The surface that the binder covers is a mixed one. At its center is a greasy patch built from a phenylalanine and a proline. On one side lies a loop and strand carrying two acidic glutamates, and on the other a short stretch with two histidines. Between them run backbone groups that can accept or donate hydrogen bonds. The target is a ribosomal protein S18 acetylase RimI-like enzyme from Planococcus, and the sequence shown may be one domain of it. The binder is a minibinder of 94 residues.

Structures and effects here are computed, not measured: every outcome below rests on how a structure prediction model scores the interface.

Target sequence: MEDATGRMSREEAVQLLAYATSVEHAANEYDEYAASETMELYGFADRERVVGCIGAAFIQPSELKIRHIAVLPSARGKGYGKKMVEAIQEKLHPHSIIAETDREAVGFYRSIGFNVTSLGEKYPGVERFYCQLVK

Starting binder sequence: NEEDYSEEEKEEIRFYDKEAEKLFYEVLRIKKKLKRDEIEGVEEEIEELQQKISYIKSKNLNSFVLKNLLKNFEGLQEEYKKKSEELEEIKKSQ

On the target, the greasy center is Phe58 and Pro61, the acidic side has Glu37 and Glu40, and the histidines are His93 and His95. The binder reaches them with two helices. From helix 1, Glu21, Phe24, Tyr25 and Leu28 cover the center, while Arg29, Lys32, Lys35 and Arg36 face the acidic side and nearby backbone. From helix 3, Phe64, Val65, Asn68, Lys71 and Asn72 run from Pro61 toward the histidines. This starting design is the first "current lead", the design each variant is compared with until a better one replaces it.

## Variant 1: N68L

This variant makes one mutation on helix 3, N68L, and computed binding goes down sharply. In the current lead, the side chain of Asn68 hydrogen-bonds to the backbone of the target's Pro61 and also touches Pro61 and Ser62. With leucine, the model no longer settles on a trustworthy arrangement, so there are no new contacts to read. A likely reason is that leucine cannot make that hydrogen bond, and its greasy surface does not make up for the loss in this setting. The starting design remains the current lead.

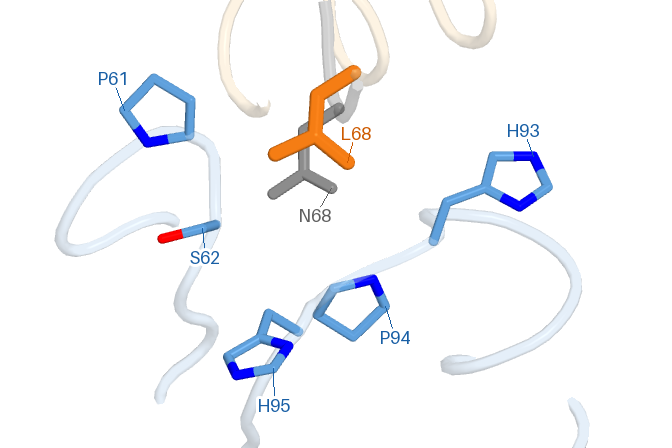
The N68L mutation, with the old side chain in gray, the new one in orange, and the target's Pro61, Ser62, His93, Pro94 and His95 in blue. Here and below, any dashes link polar atoms that lie close in one sampled model; the text counts only contacts that most of the models share.

## Variant 2: Y25F, F64L, N72Q and G75Y

Four mutations come together here: Y25F on helix 1, and F64L, N72Q and G75Y on helix 3. The variant ranks higher than the starting design and becomes the current lead, so all four are carried forward. Tyr25 touched Thr38 and Pro61; Phe25 instead lies against Phe58 and Gln60. Leu64 keeps the contact with His95 and adds Ser62. Gln72 hydrogen-bonds to the backbone of His93 as well as Leu92, where Asn72 reached only Leu92. Position 75, which had no steady contact as glycine, now places a tyrosine against His93. Elsewhere, the binder's Lys35 gains a hydrogen bond to Tyr42, and Asn68 loses touch with Ser62. The added contacts plausibly account for the gain, but the bundle does not show which mutation matters most.

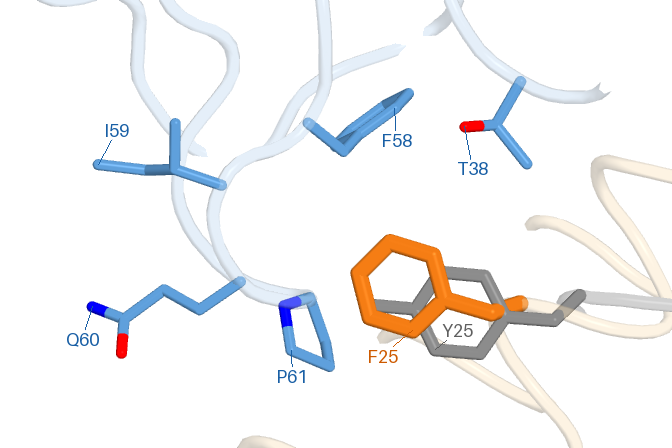
The Y25F mutation, with the target's Thr38, Phe58, Ile59, Gln60 and Pro61.

## Variant 3: Y75S

A single mutation, Y75S, changes the tyrosine that has just arrived on helix 3. Computed binding goes down, though not drastically. Tyr75 rests against the target's His93, whereas Ser75 makes only marginal contact with it. Two other binder residues also lose contacts, Leu28 with Thr38 and Leu64 with Ser62, while Phe25 gains Pro61. The simplest inference is size: serine is too small to cover the histidine as tyrosine does. Tyr75 stays in the current lead.

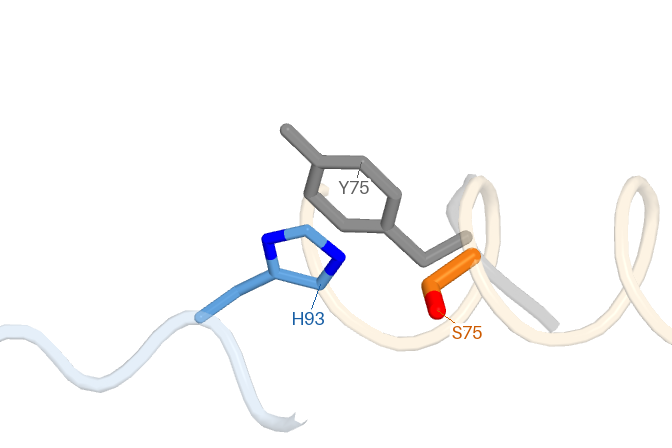
The Y75S mutation beside the target's His93.

## Variant 4: L70S

The next mutation, L70S, is also on helix 3, at a position with no steady contact with the target. The variant ranks far lower, and the predicted interface loses its definition altogether. Contacts cannot explain this, because Leu70 had none to lose. It may be that leucine helps hold the binder's own helices together and that polar serine weakens this packing, but that remains a guess. The current lead is unchanged.

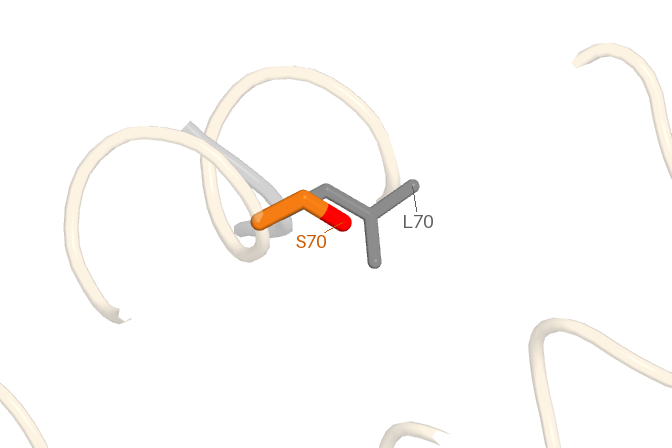
The L70S mutation, where no target residue is close enough to be drawn.

## Variant 5: E21D, F24Y, N68F and K71Q

This variant combines E21D and F24Y on helix 1 with N68F and K71Q on helix 3. It ranks far below the current lead, which therefore stands. Before the change, Glu21 and Asn68 touch Pro61, Phe24 covers both Phe58 and Pro61, and Lys71 lies against His93. Afterward, none of the four has a dependable position. One possible contributor is F24Y, which brings a polar hydroxyl to a greasy part of the target, but with four mutations at once the blame cannot be assigned.

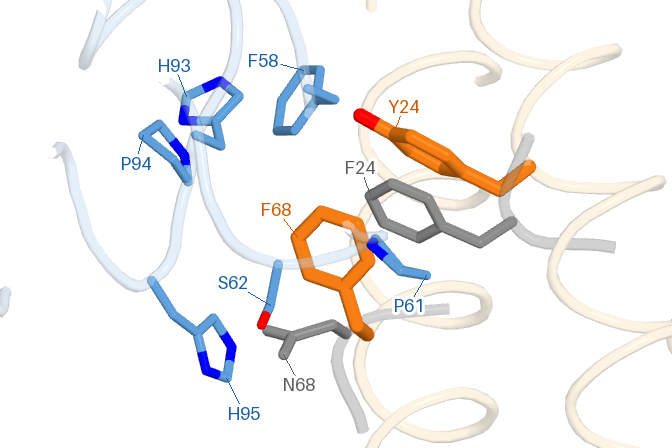
The N68F and F24Y mutations, with the target's Phe58, Pro61, Ser62, His93, Pro94 and His95.

## Variant 6: F25L

Here F25L stands alone on helix 1, so its effect can be read directly: computed binding drops steeply. Phe25 lies against the target's Phe58 and Gln60, and with leucine the model loses confidence in how the two proteins meet. Both side chains are greasy, so greasiness alone is not enough. The likely difference is the flat aromatic ring, which leucine lacks; the starting design's tyrosine had one too. Phe25 is kept.

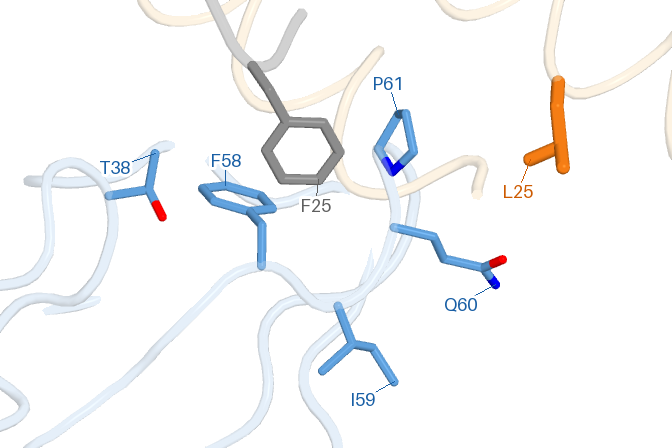
The F25L mutation, with the variant laid onto the earlier design's pose and the target's Thr38, Phe58, Ile59, Gln60 and Pro61 drawn.

## Variant 7: F25I, L28Y, K32R and N68S

Three mutations on helix 1, F25I, L28Y and K32R, join N68S on helix 3. The result is a much lower rank, and the current lead holds its place. In that lead, Leu28 touches Thr38 and Phe58, while Lys32 hydrogen-bonds to the backbone of Tyr33, Ser36 and Met39 and lies along Ser36 and Glu37. Phe25 and Asn68 cover the greasy center. None of these contacts can be traced reliably in the variant. F25I again removes an aromatic ring, in line with the loss seen for F25L, yet the other three mutations may contribute as well.

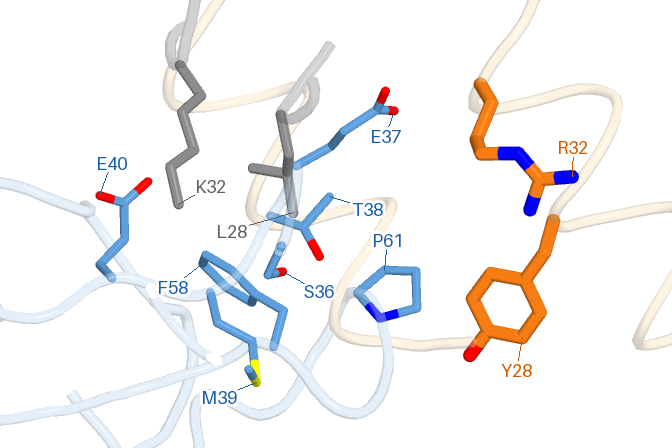
The K32R and L28Y mutations, with the variant laid onto the earlier design's pose and the target's Ser36, Glu37, Thr38, Met39, Glu40, Phe58 and Pro61 drawn.

## Variant 8: K33R and E74K

Neither mutation in this pair, K33R on helix 1 and E74K on helix 3, is at a position that touches the target. Computed binding nevertheless goes up by a large margin, and both mutations pass into the new current lead. Lys33 and Arg33 are both positively charged, while E74K swaps a negative charge for a positive one. No contact at either position appears or disappears, so the interface does not explain the gain, and the pair does not reveal which mutation is responsible.

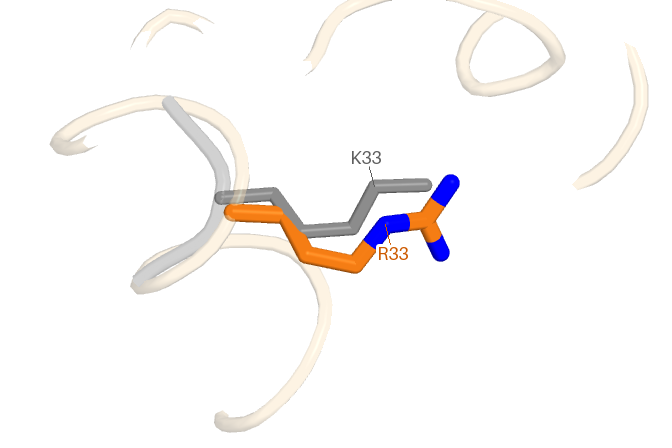
The K33R mutation, where no target residue is close enough to be drawn.

## Variant 9: L64Y and Q72R

L64Y and Q72R both fall on helix 3. Together they send the variant far down the ranking, so neither is retained. Leu64 touches Ser62 in the current lead, and Gln72 hydrogen-bonds to the backbone of Leu92 and His93. Neither replacement has a reliable predicted position. Arginine is bulkier than glutamine and brings a charge, which may disturb the backbone hydrogen bonds, though L64Y could equally be at fault.

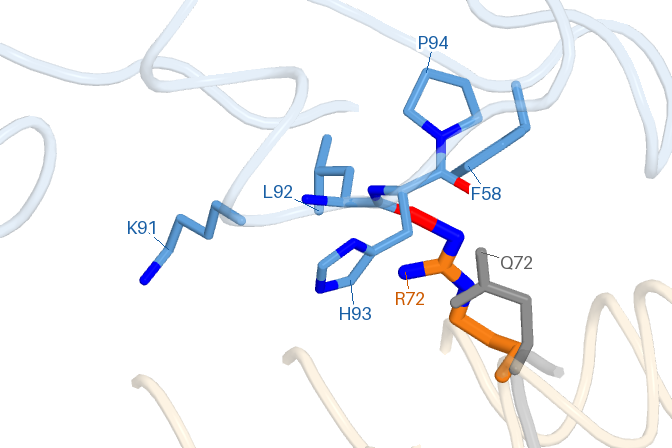
The Q72R mutation, with the target's Phe58, Lys91, Leu92, His93 and Pro94.

## Variant 10: R29L and L64A

One mutation falls on each helix: R29L on helix 1 and L64A on helix 3. Computed binding falls a long way, and the current lead survives. Arg29 lies against the target's Glu37, and Leu64 against Ser62; the model places neither replacement with confidence. Losing a positive charge beside an acidic residue is a reasonable suspect, but L64A also trims away a greasy side chain, and the two effects are not separated.

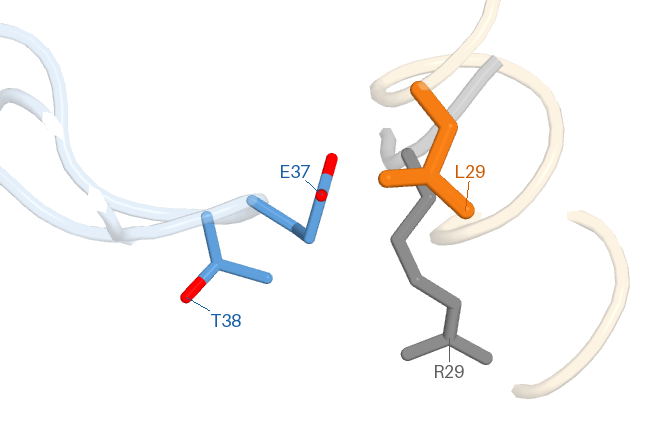
The R29L mutation, with the target's Glu37 and Thr38.

## Variant 11: N68L

The mutation N68L returns, now in a binder that differs from the starting design at six other positions. This time the variant ranks higher and becomes the current lead, with Leu68 carried forward. Asn68 had come to touch only Pro61, without the backbone hydrogen bond it made at the start. Leu68 reaches Pro61, Ser62 and His95, although Lys71 loses a hydrogen bond to the backbone of His93. A plausible reading is that, with Asn68's hydrogen bond already gone, leucine has little to lose and greasy contact to gain. The same mutation can thus be judged differently as its surroundings change.

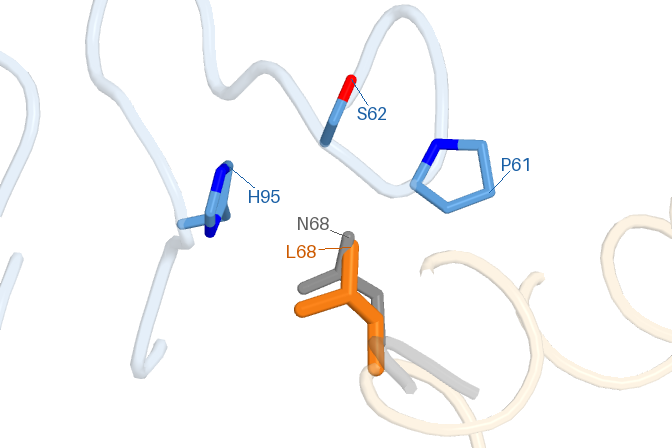
The N68L mutation in the later design, with the target's Pro61, Ser62 and His95.

## Variant 12: L28G, R29E, K32Q and Y75K

This variant changes three neighbors on helix 1, through L28G, R29E and K32Q, and adds Y75K on helix 3. Its rank falls far below that of the current lead, which is retained. The lead's Leu28 covers Thr38 and Phe58, Arg29 and Lys32 lie along Glu37, Lys32 also hydrogen-bonds to nearby backbone, and Tyr75 rests on His93. All of this becomes uncertain in the variant. R29E would set one negative charge near another at Glu37, a likely source of repulsion, but it is only one of four changes.

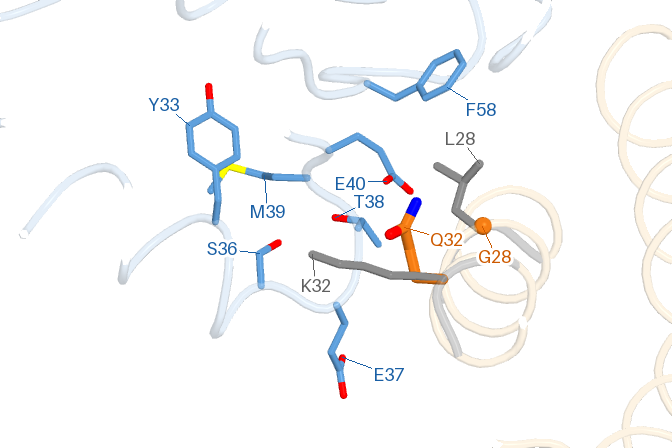
The K32Q and L28G mutations, with the variant laid onto the earlier design's pose and the target's Tyr33, Ser36, Glu37, Thr38, Met39, Glu40 and Phe58 drawn.

## Variant 13: F25I, R29W, L68F and Q72E

F25I and R29W on helix 1 are paired with L68F and Q72E on helix 3. Once more computed binding goes down heavily, and none of the four is kept. Phe25 now touches Phe58, Gln60 and Pro61, Arg29 meets Glu37, Leu68 covers Pro61, Ser62 and His95, and Gln72 holds the backbone of Leu92 and His93. The variant offers no dependable replacement for any of these. Loss of the aromatic ring at position 25 fits the earlier F25L result, but the other mutations cannot be cleared.

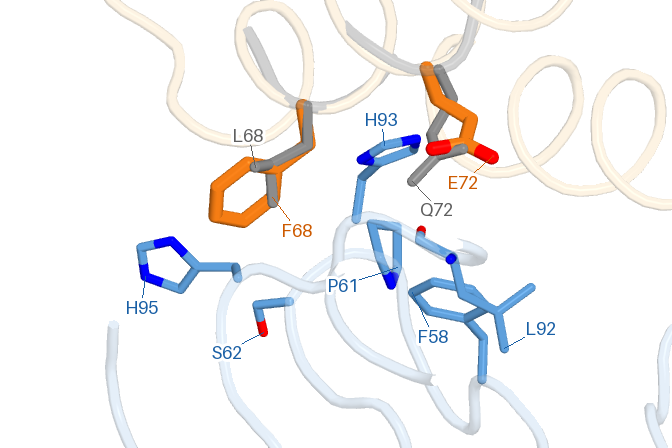
The L68F and Q72E mutations, with the variant laid onto the earlier design's pose and the target's Phe58, Pro61, Ser62, Leu92, His93 and His95 drawn.

## Variant 14: F24Y and L68P

F24Y on helix 1 comes with L68P on helix 3. The variant ranks far lower, leaving the current lead in place. Phe24 and Leu68 both cover Pro61, with Phe24 also on Phe58 and Leu68 also on Ser62 and His95, and the model cannot place either replacement firmly. Proline commonly disrupts helices, so L68P may well deform helix 3 itself; how much F24Y adds is unknown.

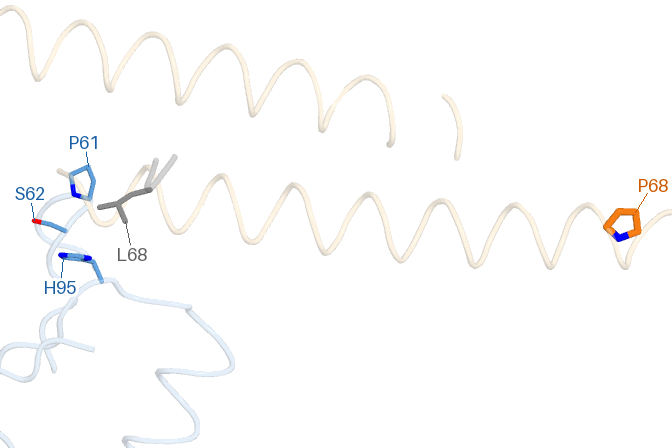
The L68P mutation, with the variant laid onto the earlier design's pose and the target's Pro61, Ser62 and His95 drawn.

## Variant 15: F24D and R29S

Both mutations, F24D and R29S, are on helix 1. Computed binding drops severely, and the current lead does not change. Phe24 covers the target's Phe58 and Pro61, while Arg29 lies against Glu37; after the change, neither contact can be relied on. Aspartate is small and charged, a poor match for a greasy patch, and that probably hurts, although R29S also removes a positive charge beside Glu37.

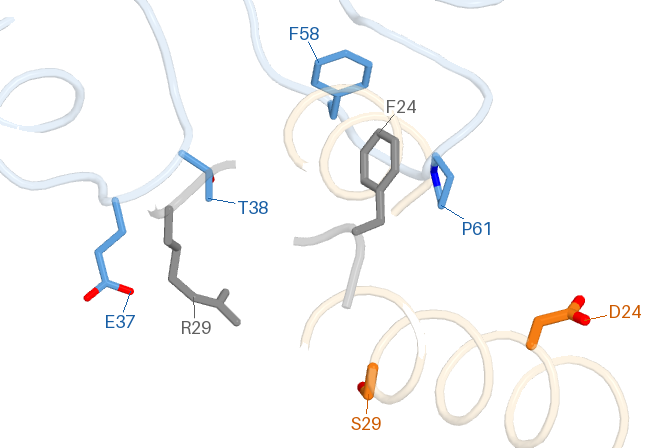
The F24D and R29S mutations, with the variant laid onto the earlier design's pose and the target's Glu37, Thr38, Phe58 and Pro61 drawn.

## Variant 16: Y75Q

A lone mutation on helix 3, Y75Q, revisits the position facing His93. The variant ranks lower, by a clear but not extreme step. Gln75 still touches His93, so the listed contact survives and cannot by itself explain the drop. The probable difference is the quality of that contact, since glutamine has no aromatic ring to lay against the histidine. Tyr75 remains.

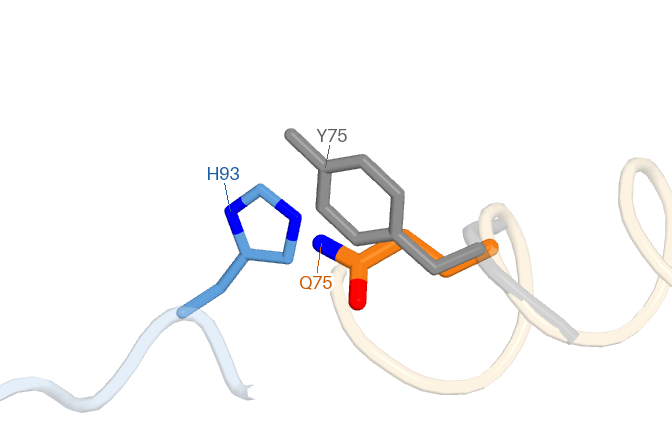
The Y75Q mutation beside the target's His93.

## The final design

The best design overall is the one that emerged from variant 11. It carries Y25F, K33R, F64L, N68L, N72Q, E74K and G75Y, and it ranks far higher than the starting design, with a confidently predicted interface.

Final binder sequence: NEEDYSEEEKEEIRFYDKEAEKLFFEVLRIKKRLKRDEIEGVEEEIEELQQKISYIKSKNLNSLVLKLLLKQFKYLQEEYKKKSEELEEIKKSQ

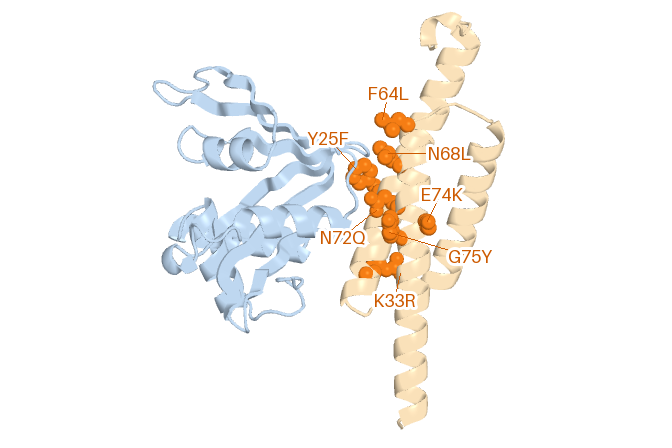
The whole final complex, with the target in pale blue, the binder in pale orange, and the side chains that differ from the start as orange spheres.

## What this target wants from a binder

The predictions favor a greasy, partly aromatic center on helix 1. Position 25 is the clearest case: phenylalanine serves well against Phe58, Gln60 and Pro61, and leucine alone is costly. Phe24 and Leu28 cover the same region, and every variant that changed them fell far, but always alongside other mutations, so their individual weight is still uncertain.

Toward Glu37 and Glu40, the predictions favor positive side chains. Arg29, Lys32 and Lys35 fill that role in the final design, and Lys32 also hydrogen-bonds to backbone. Replacements at 29 and 32 went badly, again only in combinations; even K32R, which keeps the charge, was in a losing group.

On helix 3, position 75 favors an aromatic residue against His93, since serine and glutamine each ranked lower on their own. Position 72 seems to suit a neutral side chain that can hydrogen-bond to the backbone of Leu92 and His93; the charged replacements appeared only in losing groups. Position 68 depends on context: leucine lost in the starting design and won later.

Finally, residues away from the interface deserve care. Losing Leu70 was very damaging, and K33R with E74K was very helpful, though none of positions 70, 33 and 74 touches the target. What the predictions warn against most clearly is removing the ring at 25 or the leucine at 70; polar or charged residues in the greasy center also look risky, with less certainty.